User: How does a nanobody grip a mostly helical surface where hydrophobic side chains lie among charged and polar ones? The target is a MalT-like TPR region domain-containing protein from leotiomyceta.

Target sequence: MALGPKHTSTLFIVNNLGNFYANQGKLAEAEAMYSRVLQGYKMAIGPELLYSYIPALNTMFAFGDLFSRTDHKDMAKVIYIRALSGYTTV

Starting nanobody, numbered sequentially: QVQLVESGGGLAQAGGSLRLSCAASGRTSGINYMAWFRQPPGKEREFVAAGLGGLVITYYADSVKGRFTISRDNAKNTVYLQMNSLKPEDTAVYYCAAAERWRGPSADGWDYWGQGTQVTVSS

A model of the two together, with the target as the first chain:
């Protein structure tokens, strides 16, 4: 169900909290925030538009950086490739 | 706590399809990852597929890429594994798993487990 601009604005703020936690080295908290954001965008704008929606792609990029910092290189690669595909389509 | 219940297992012919379900209940708000594992006869439990962010990103073992798809029904709080082009080597007990944090595809990294559902693929 589409939840409108107010809900996407909330998700943008949650993403910024994720970035804040990541900068503090609070990687578990950042992981939870980014996961919530991606799920929220999927629910708000649907799976068809999600993978070309710049704010969601930015969250994917940040999430990929988190996996890279925590030595989960296989997952980091998967999410970076997904984000790259989206950026090159828009 | 989180409870996971698998269903949909059974007997299939090689080349056939099955769809497994994993119903999640309890305090699921802290769960960031859902996965499928399997345990073939006489072997260790091995990774099959996982998803994060409500399955926005999915990750598959090489042996199932292109044949299996992990998906989700948010309305029913249910995760699925669609298994196509089944092979006798896919015979196993399939387990649903969940975690708060990604610790890789090893079974040791997952916090919650279902009881499993048997999949048998005949040649």
């Amino acid at each position: 169900m589409a939840l409108g601009p107010k809900h996407t604005s909330t998700l943008f703020i949650v993403n910024n909290l994720g970035n804040f936690y990541a900068n503090q080295g609070k990687l578990a908290e950042a992981e939870a925030m980014y996961s919530r954001v991606l799920q929220g965008y999927k629910m708000a704008i649907g799976p068809e538009l999600l993978y070309s929606y710049i704010p969601a792609l930015n969250t994917m990029f940040a999430f990929g950086d988190l996996f890279s910092r925590t030595d989960h290189k296989d997952m980091a690669k998967v999410i970076y490739i997904r984000a790259l595909s989206g950026y090159t389509t828009v | 706590q989180v409870q996971l219940v698998e269903s949909g297992g059974g007997l299939a012919q090689a080349g056939g399809s099955l769809r497994l379900s994993c119903a999640a209940s309890g305090r699921t708000s802290g769960i960031n990852y859902m996965a499928w594992f399997r345990q073939p006869p006489g072997k260790e439990r091995e990774f099959v597929a996982a998803g994060l962010g409500g399955l926005v990103i999915t990750y598959y073992a090489d042996s199932v890429k292109g044949r299996f798809t992990i998906s989700r029904d948010n309305a029913k709080n249910t995760v699925y594994l669609q298994m196509n082009s089944l092979k006798p080597e896919d015979t196993a007990v399939y387990y649903c798993a969940a975690a708060e944090r990604w610790r890789g595809p090893s079974a040791d990294g997952w916090d919650y487990w279902g009881q499993g559902t048997q999949v048998t693929v005949s040649s």

Model: It must cover nonpolar patches without burying polar groups that lack partners. Every structure and outcome here is computed, with no assay behind it. Substitutions are always in the binder, and each variant is compared with the reference, the best design so far.

User: Rate p.Asn32Lys/p.Tyr59Ile: helps, hurts, or neutral? In CDR1, Asn32 hydrogen-bonds to target Ser35; in CDR2, Tyr59 lies against target Asp74, Met75 and Val78.

Model: It hurts predicted binding severely, leaving no reliable pose. Losing either the short polar side chain or the broad ring could be responsible.

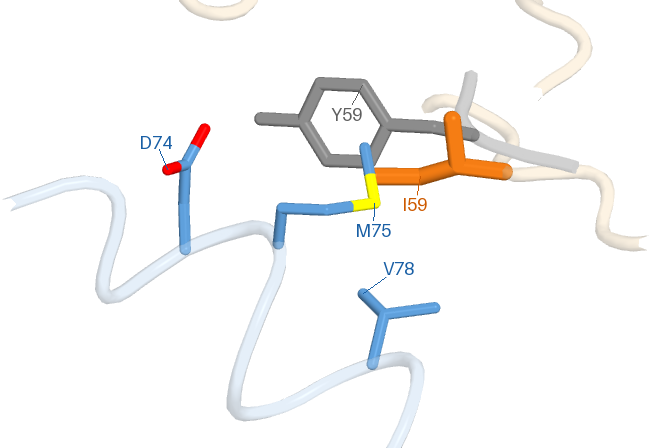
The p.Tyr59Ile site near target Asp74, Met75 and Val78, with old side chains gray, new ones orange and target residues blue. Here and below, any dashes link polar atoms that lie close in one sampled model; the description keeps to bonds found in a majority of the models.

User: Does p.Asn32Tyr/p.Gly53Ser gain or lose affinity? Asn32 bonds to target Ser35, and CDR2's Gly53 makes a backbone hydrogen bond with target Gln39.

Model: It gains predicted affinity and becomes the reference. Tyr32 rests against target Ser35 and Arg36, while Ser53 bonds to the Ser35 backbone and touches Leu38 and Gln39. Fuller coverage of this helix may outweigh contacts lost by binder Tyr33 and Ile57.

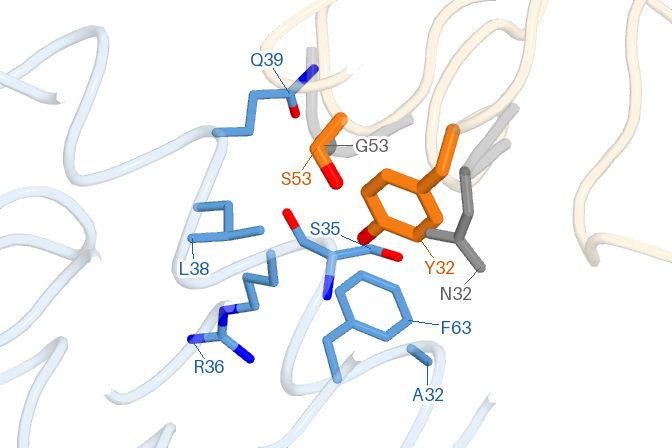
The p.Asn32Tyr/p.Gly53Ser pair beside target Ser35, Arg36, Leu38 and Gln39.

User: Does p.Gly54Lys/p.Tyr59His make the association less stable? Gly54's backbone bonds to target Lys42, and Tyr59 now also hydrogen-bonds to target Asp74.

Model: Yes, much less stable in the prediction, with no dependable placement. Lysine might repel target Lys42, and histidine may fall short of Asp74.

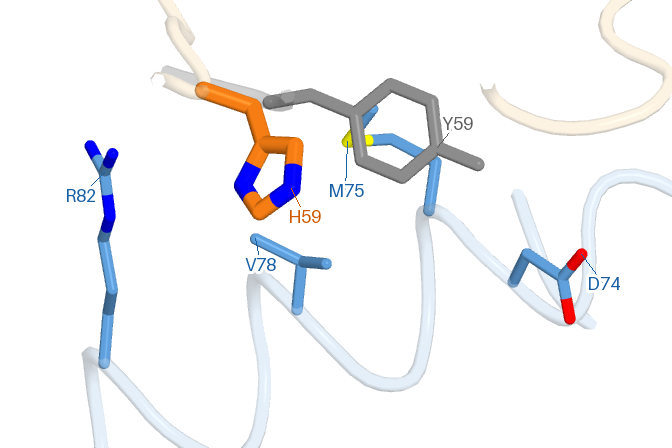
The p.Tyr59His site with target Asp74, Met75 and Val78.

User: Rate p.Val56Trp/p.Tyr59Ile. Val56 nestles among target Leu38, Lys42, Leu50 and Tyr51, bonding through its backbone to Tyr51; Tyr59 covers Asp74, Met75 and Val78.

Model: It hurts predicted binding. Trp56 reaches target Met60 and Arg82 but loses Leu38 and Tyr51, suggesting it is too large for valine's niche. Ile59 keeps only Val78, so both may contribute.

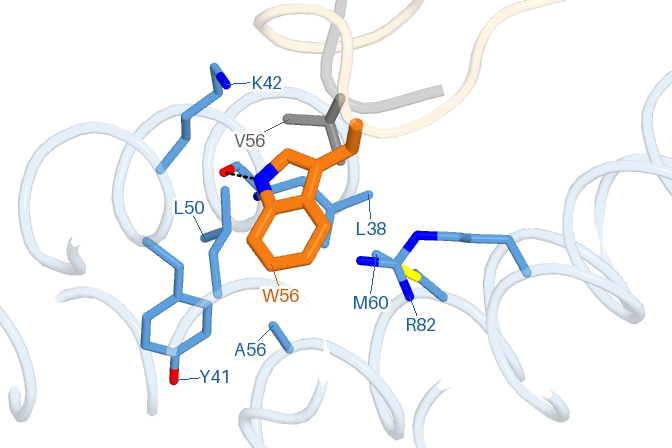
The p.Val56Trp site amid target Leu38, Lys42, Leu50, Met60 and Arg82.

User: Does p.Tyr33Phe/p.Ala99Asp gain or lose affinity? Tyr33 hydrogen-bonds to target Glu31, while Ala99 in CDR3 has no lasting target contact.

Model: It loses much of its predicted affinity. Phe33 touches target Glu31 and Phe67 but lacks the bonding hydroxyl, and binder Trp102 loses its backbone bond to target His72. Asp99 stays off the target, though its charge could disturb the loop.

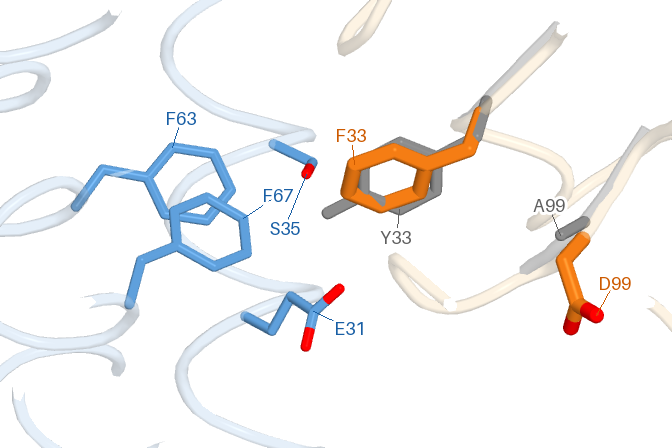
The p.Tyr33Phe/p.Ala99Asp pair, with target Glu31, Phe63 and Phe67.

User: Does p.Gly54Thr/p.Ile57Arg destabilize the association? Gly54 bonds to target Lys42, and Ile57 leans on target Ile79 and Arg82.

Model: Yes, greatly, by prediction, and the pose is uncertain. Arginine would bring positive charge beside target Arg82, while branched threonine might strain the loop.

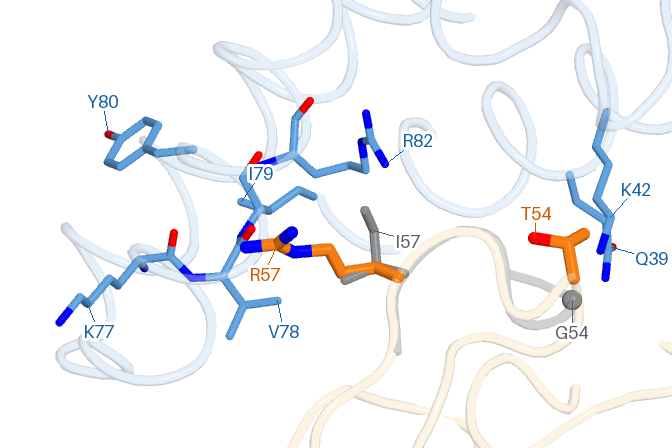
The p.Gly54Thr/p.Ile57Arg variant laid onto the earlier design's pose, near target Lys42, Ile79 and Arg82.

User: Rate p.Met34Val/p.Thr58Ile. Met34 makes no steady target contact, and Thr58 only grazes target Val78.

Model: It helps predicted binding, and both substitutions enter the reference. Val34 remains off the target and Ile58 still just grazes Val78, so contacts do not explain the gain.

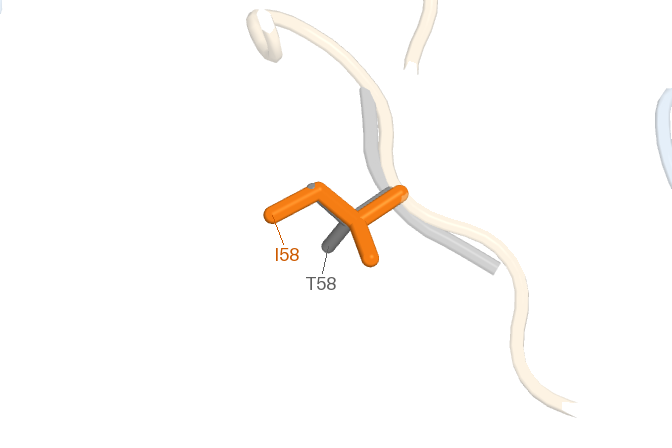
The p.Thr58Ile site, with no target residue close enough to draw.

User: Does p.Tyr32Asn/p.Ile58Thr gain or lose affinity? Tyr32 now spans target Ser35, Arg36 and Gln39, while Ile58 brushes Val78.

Model: It loses predicted affinity. Asn32 recovers its bond to target Ser35 but gives up Arg36 and Gln39, and binder Ser53 slips off Leu38 and Gln39. Reduced helix coverage is plausible, although Thr58, still peripheral, may share the cost.

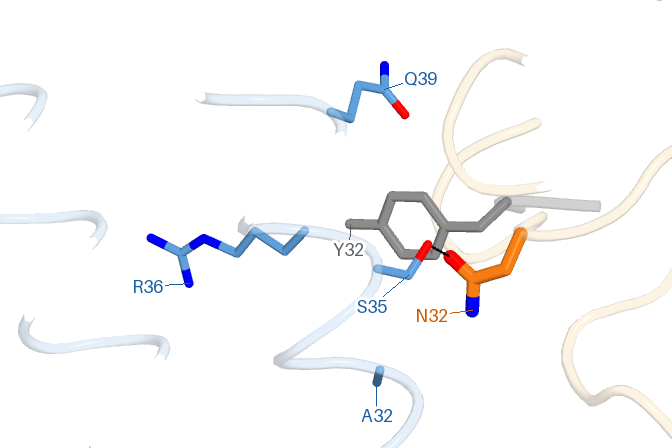
The p.Tyr32Asn site facing target Ser35, Arg36 and Gln39.

User: Does p.Ser53Arg/p.Arg103Asn make the complex less stable? Ser53 bonds to the target's Ser35 backbone beside Leu38 and Gln39; CDR3's Arg103 skims target His72.

Model: Yes, far less stable as modelled, with no convincing pose. Arginine may not fit serine's space, but the effect of Asn103 cannot be separated.

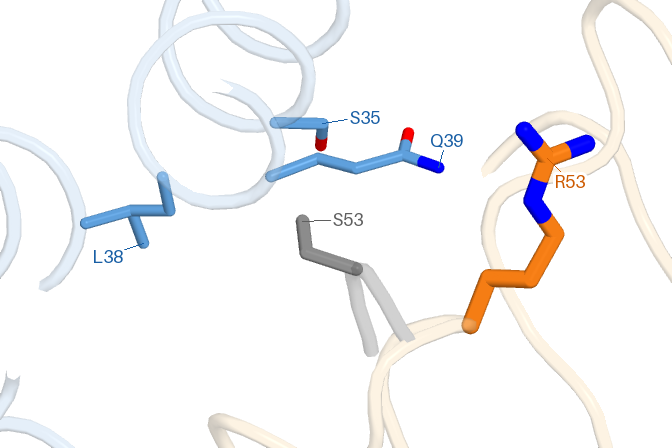
The p.Ser53Arg site by target Ser35, Leu38 and Gln39.

User: Rate p.Tyr32Asn/p.Gly54Asp. Tyr32 covers target Ser35, Arg36 and Gln39, and Gly54 offers only its backbone to Lys42.

Model: Neutral in the prediction, so the reference stays. Asp54 adds a salt bridge to target Lys42. Asn32 bonds to Ser35 and Gln39 but leaves Arg36, and binder Ser53 again loses Leu38 and Gln39. A gain and a loss may be cancelling.

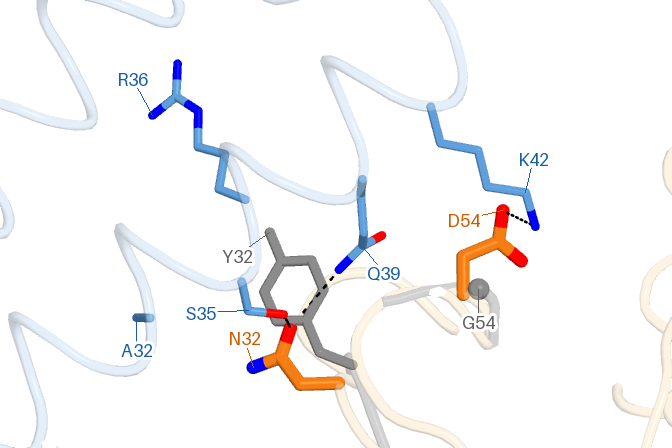
The p.Tyr32Asn/p.Gly54Asp pair with target Ser35, Arg36, Gln39 and Lys42.

User: Does p.Ile57Ser gain or lose affinity? Ile57 sits against target Ile79 and Arg82.

Model: It loses predicted affinity heavily. Ser57 keeps Ile79 but not Arg82, and binder Ser53 loses Leu38 and Gln39. This lone substitution suggests that isoleucine's hydrophobic bulk helps seat CDR2.

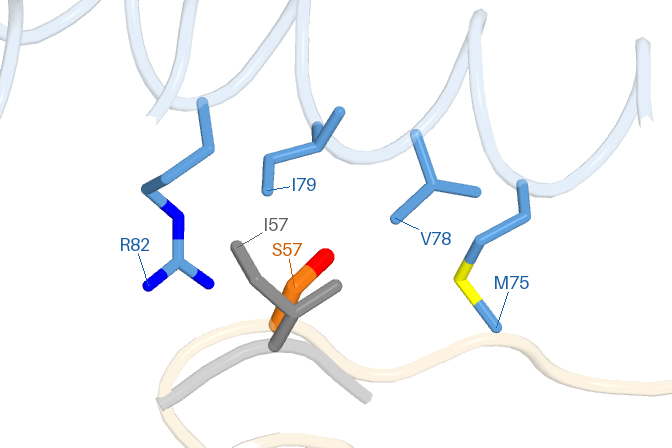
The p.Ile57Ser site near target Ile79 and Arg82.

User: Does p.Ser53Gln/p.Ile57Met weaken the association? Ser53 meets the target's Ser35 backbone, Leu38 and Gln39; Ile57 meets Ile79 and Arg82.

Model: Yes, the modelled association is much weaker. Both replacements keep those partners, and Gln53 adds a backbone bond to target Lys42. However, binder Tyr32 loses Arg36, Gly54 loses its Lys42 bond and Val56 loses Leu38. The longer side chains may displace their neighbours.

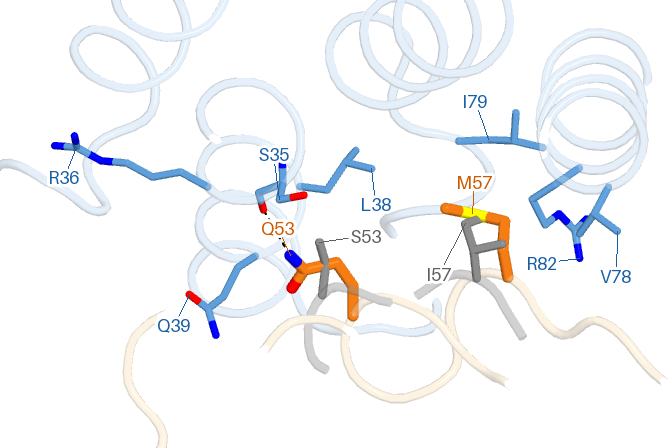
The p.Ser53Gln/p.Ile57Met pair with target Ser35, Leu38, Gln39, Ile79 and Arg82.

User: Rate p.Gly54Ile/p.Val56Leu. Gly54 bonds to target Lys42, and Val56 fits among Leu38, Lys42, Leu50 and Tyr51.

Model: It hurts predicted binding badly, and no trustworthy pose emerges. Isoleucine's branching could strain the loop, or leucine could overfill valine's niche.

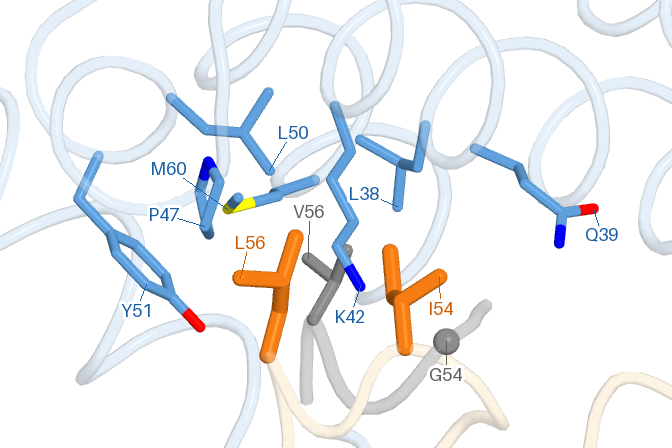
The p.Gly54Ile/p.Val56Leu pair near target Leu38, Lys42, Leu50 and Tyr51.

User: Does p.Tyr32Gln/p.Asp108Arg gain or lose affinity? Tyr32 lies along target Ser35, Arg36 and Gln39; Asp108 in CDR3 has no persistent target contact.

Model: It loses a great deal of predicted affinity. Gln32 bonds to target Ser35 but abandons Arg36 and Gln39. Arg108 stays off the target, so any harm from reversing that charge is presumably indirect.

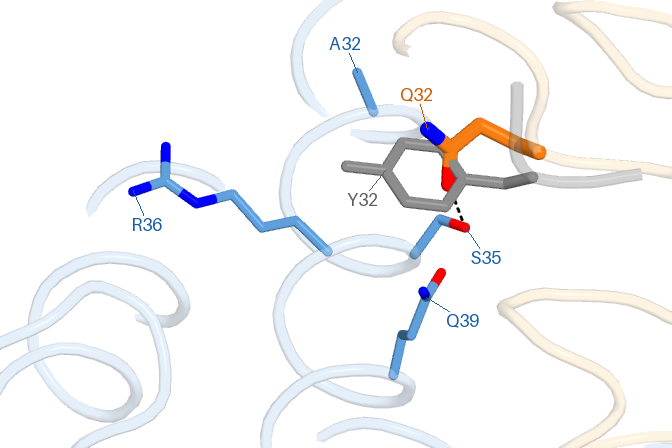
The p.Tyr32Gln site alongside target Ser35, Arg36 and Gln39.

User: Does p.Ile58Met/p.Trp102Val make the association less stable? Ile58 brushes target Val78. CDR3's Trp102 contacts target Phe67, His72 and Met75, with backbone bonds to Glu31 and His72.

Model: Yes, predicted stability falls sharply. Val102 loses Met75 and the His72 bond, and binder Tyr59 loses its bond to target Asp74. Valine probably cannot fill the indole's space, though Met58, still marginal, could also matter.

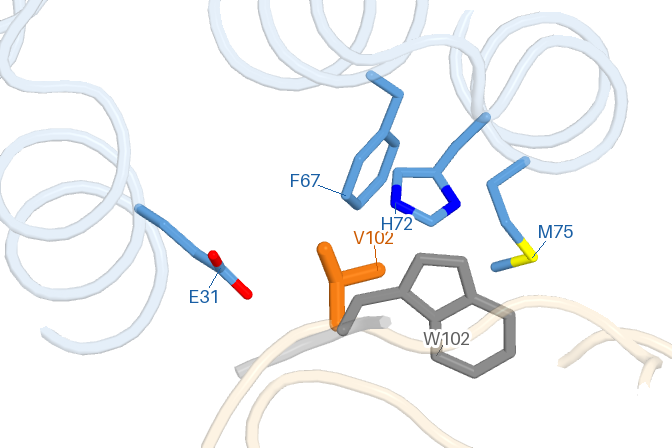
The p.Trp102Val site among target Glu31, Phe67, His72 and Met75.

User: Rate p.Gly54Asp alone. Gly54 has just its backbone bond to target Lys42.

Model: It helps predicted binding and becomes the reference. Asp54 keeps that bond, lies against Lys42 and forms a salt bridge with it, the likely source of the gain. The earlier neutral variant differs from this one only by Asn32, which supports keeping Tyr32.

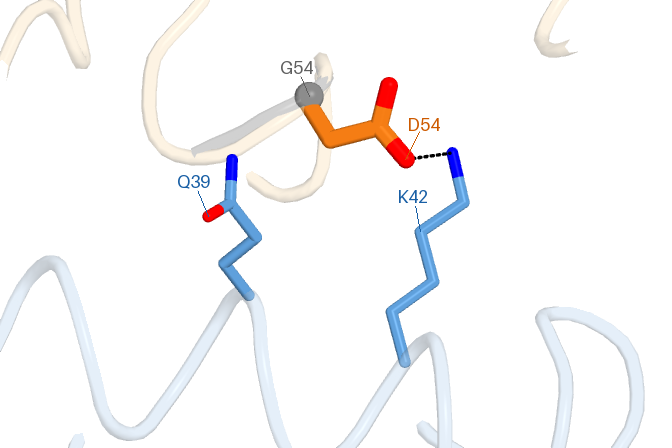
The p.Gly54Asp site beside target Gln39 and Lys42.

User: Does p.Ser53Asn/p.Ile58Met gain or lose affinity? Ser53 bonds to the target's Ser35 backbone and touches Leu38 and Gln39; Ile58 skims Val78.

Model: It loses predicted affinity by a wide margin. Asn53 bonds to Ser35 but loses Gln39, while Met58 remains peripheral. Binder Leu52 loses target Phe63, Val56 loses Leu38 and Trp102 loses its His72 bond. Crowding at position 53 is plausible but not isolated.

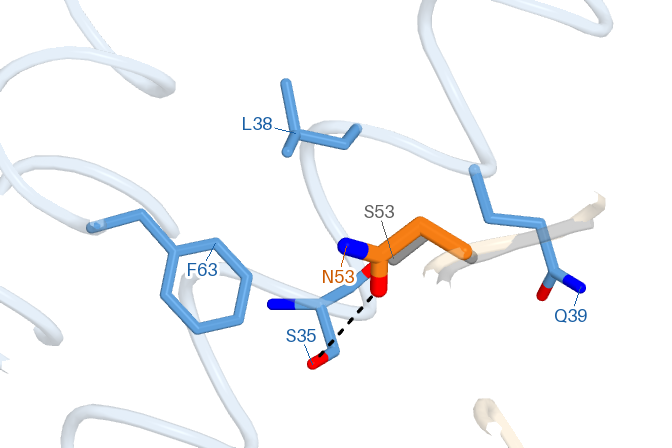
The p.Ser53Asn site with target Ser35, Leu38, Gln39 and Phe63.

User: Does p.Asp54Val/p.Gly104Tyr destabilize the association? Asp54 pairs with target Lys42, and CDR3's Gly104 lightly touches target His72.

Model: Yes, substantially, in the prediction. Val54 touches target Gln39 and keeps the backbone bond, but forfeits the salt bridge. Tyr104 only grazes His72 and Asp74, and binder Trp102 loses its His72 bond. Either substitution could contribute.

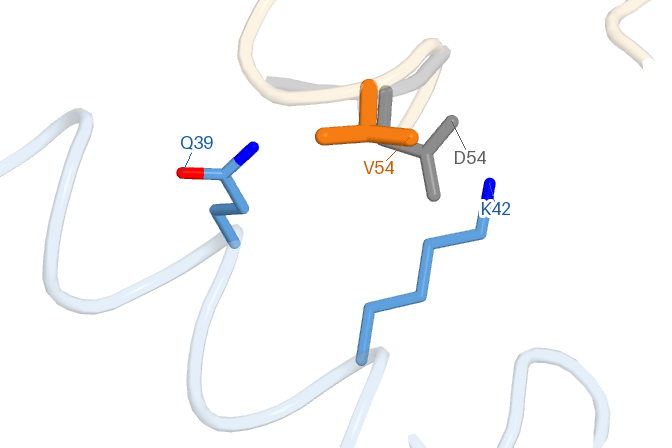
The p.Asp54Val site next to target Gln39 and Lys42.

User: Which design is best overall?

Model: The one carrying p.Asn32Tyr/p.Met34Val/p.Gly53Ser/p.Gly54Asp/p.Thr58Ile. Its predicted binding is far better than the starting nanobody's, and its modelled interface is confident.

Final sequence: QVQLVESGGGLAQAGGSLRLSCAASGRTSGIYYVAWFRQPPGKEREFVAAGLSDLVIIYYADSVKGRFTISRDNAKNTVYLQMNSLKPEDTAVYYCAAAERWRGPSADGWDYWGQGTQVTVSS

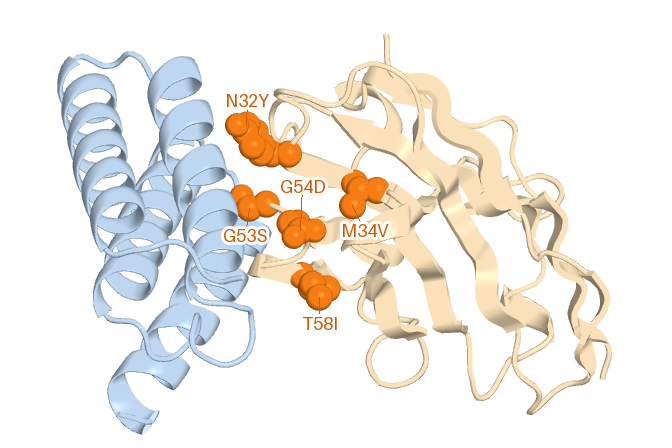
The whole final complex, with the target pale blue, the binder pale orange and side chains that differ from the start as orange spheres.

User: What does this target want from a binder?

Model: The predictions favor a hydrophobic centre: binder Leu52 against target Phe63 and Phe67, compact Val56 among Leu38, Leu50 and Tyr51, Ile57 against Met60, Ile79 and Arg82, and large Trp102 over Phe67, His72 and Met75.

Around it, they favor binder Tyr32 spread along the target's Ser35 helix, small Ser53 bonding to that helix's backbone, and acidic Asp54 opposite target Lys42. The hydroxyls of binder Tyr33 and Tyr59 suit target Glu31 and Asp74, and binder Arg101 forms a salt bridge with Glu31. Binder Val34 and Ile58 are favored together, for reasons the contacts leave open.

The predictions disfavor serine at binder position 57 and asparagine in place of Tyr32. More tentatively, because these substitutions come in pairs, they argue against enlarging binder positions 53 or 56, placing positive or branched side chains at 54, and replacing the aromatic residues at 33, 59 and 102.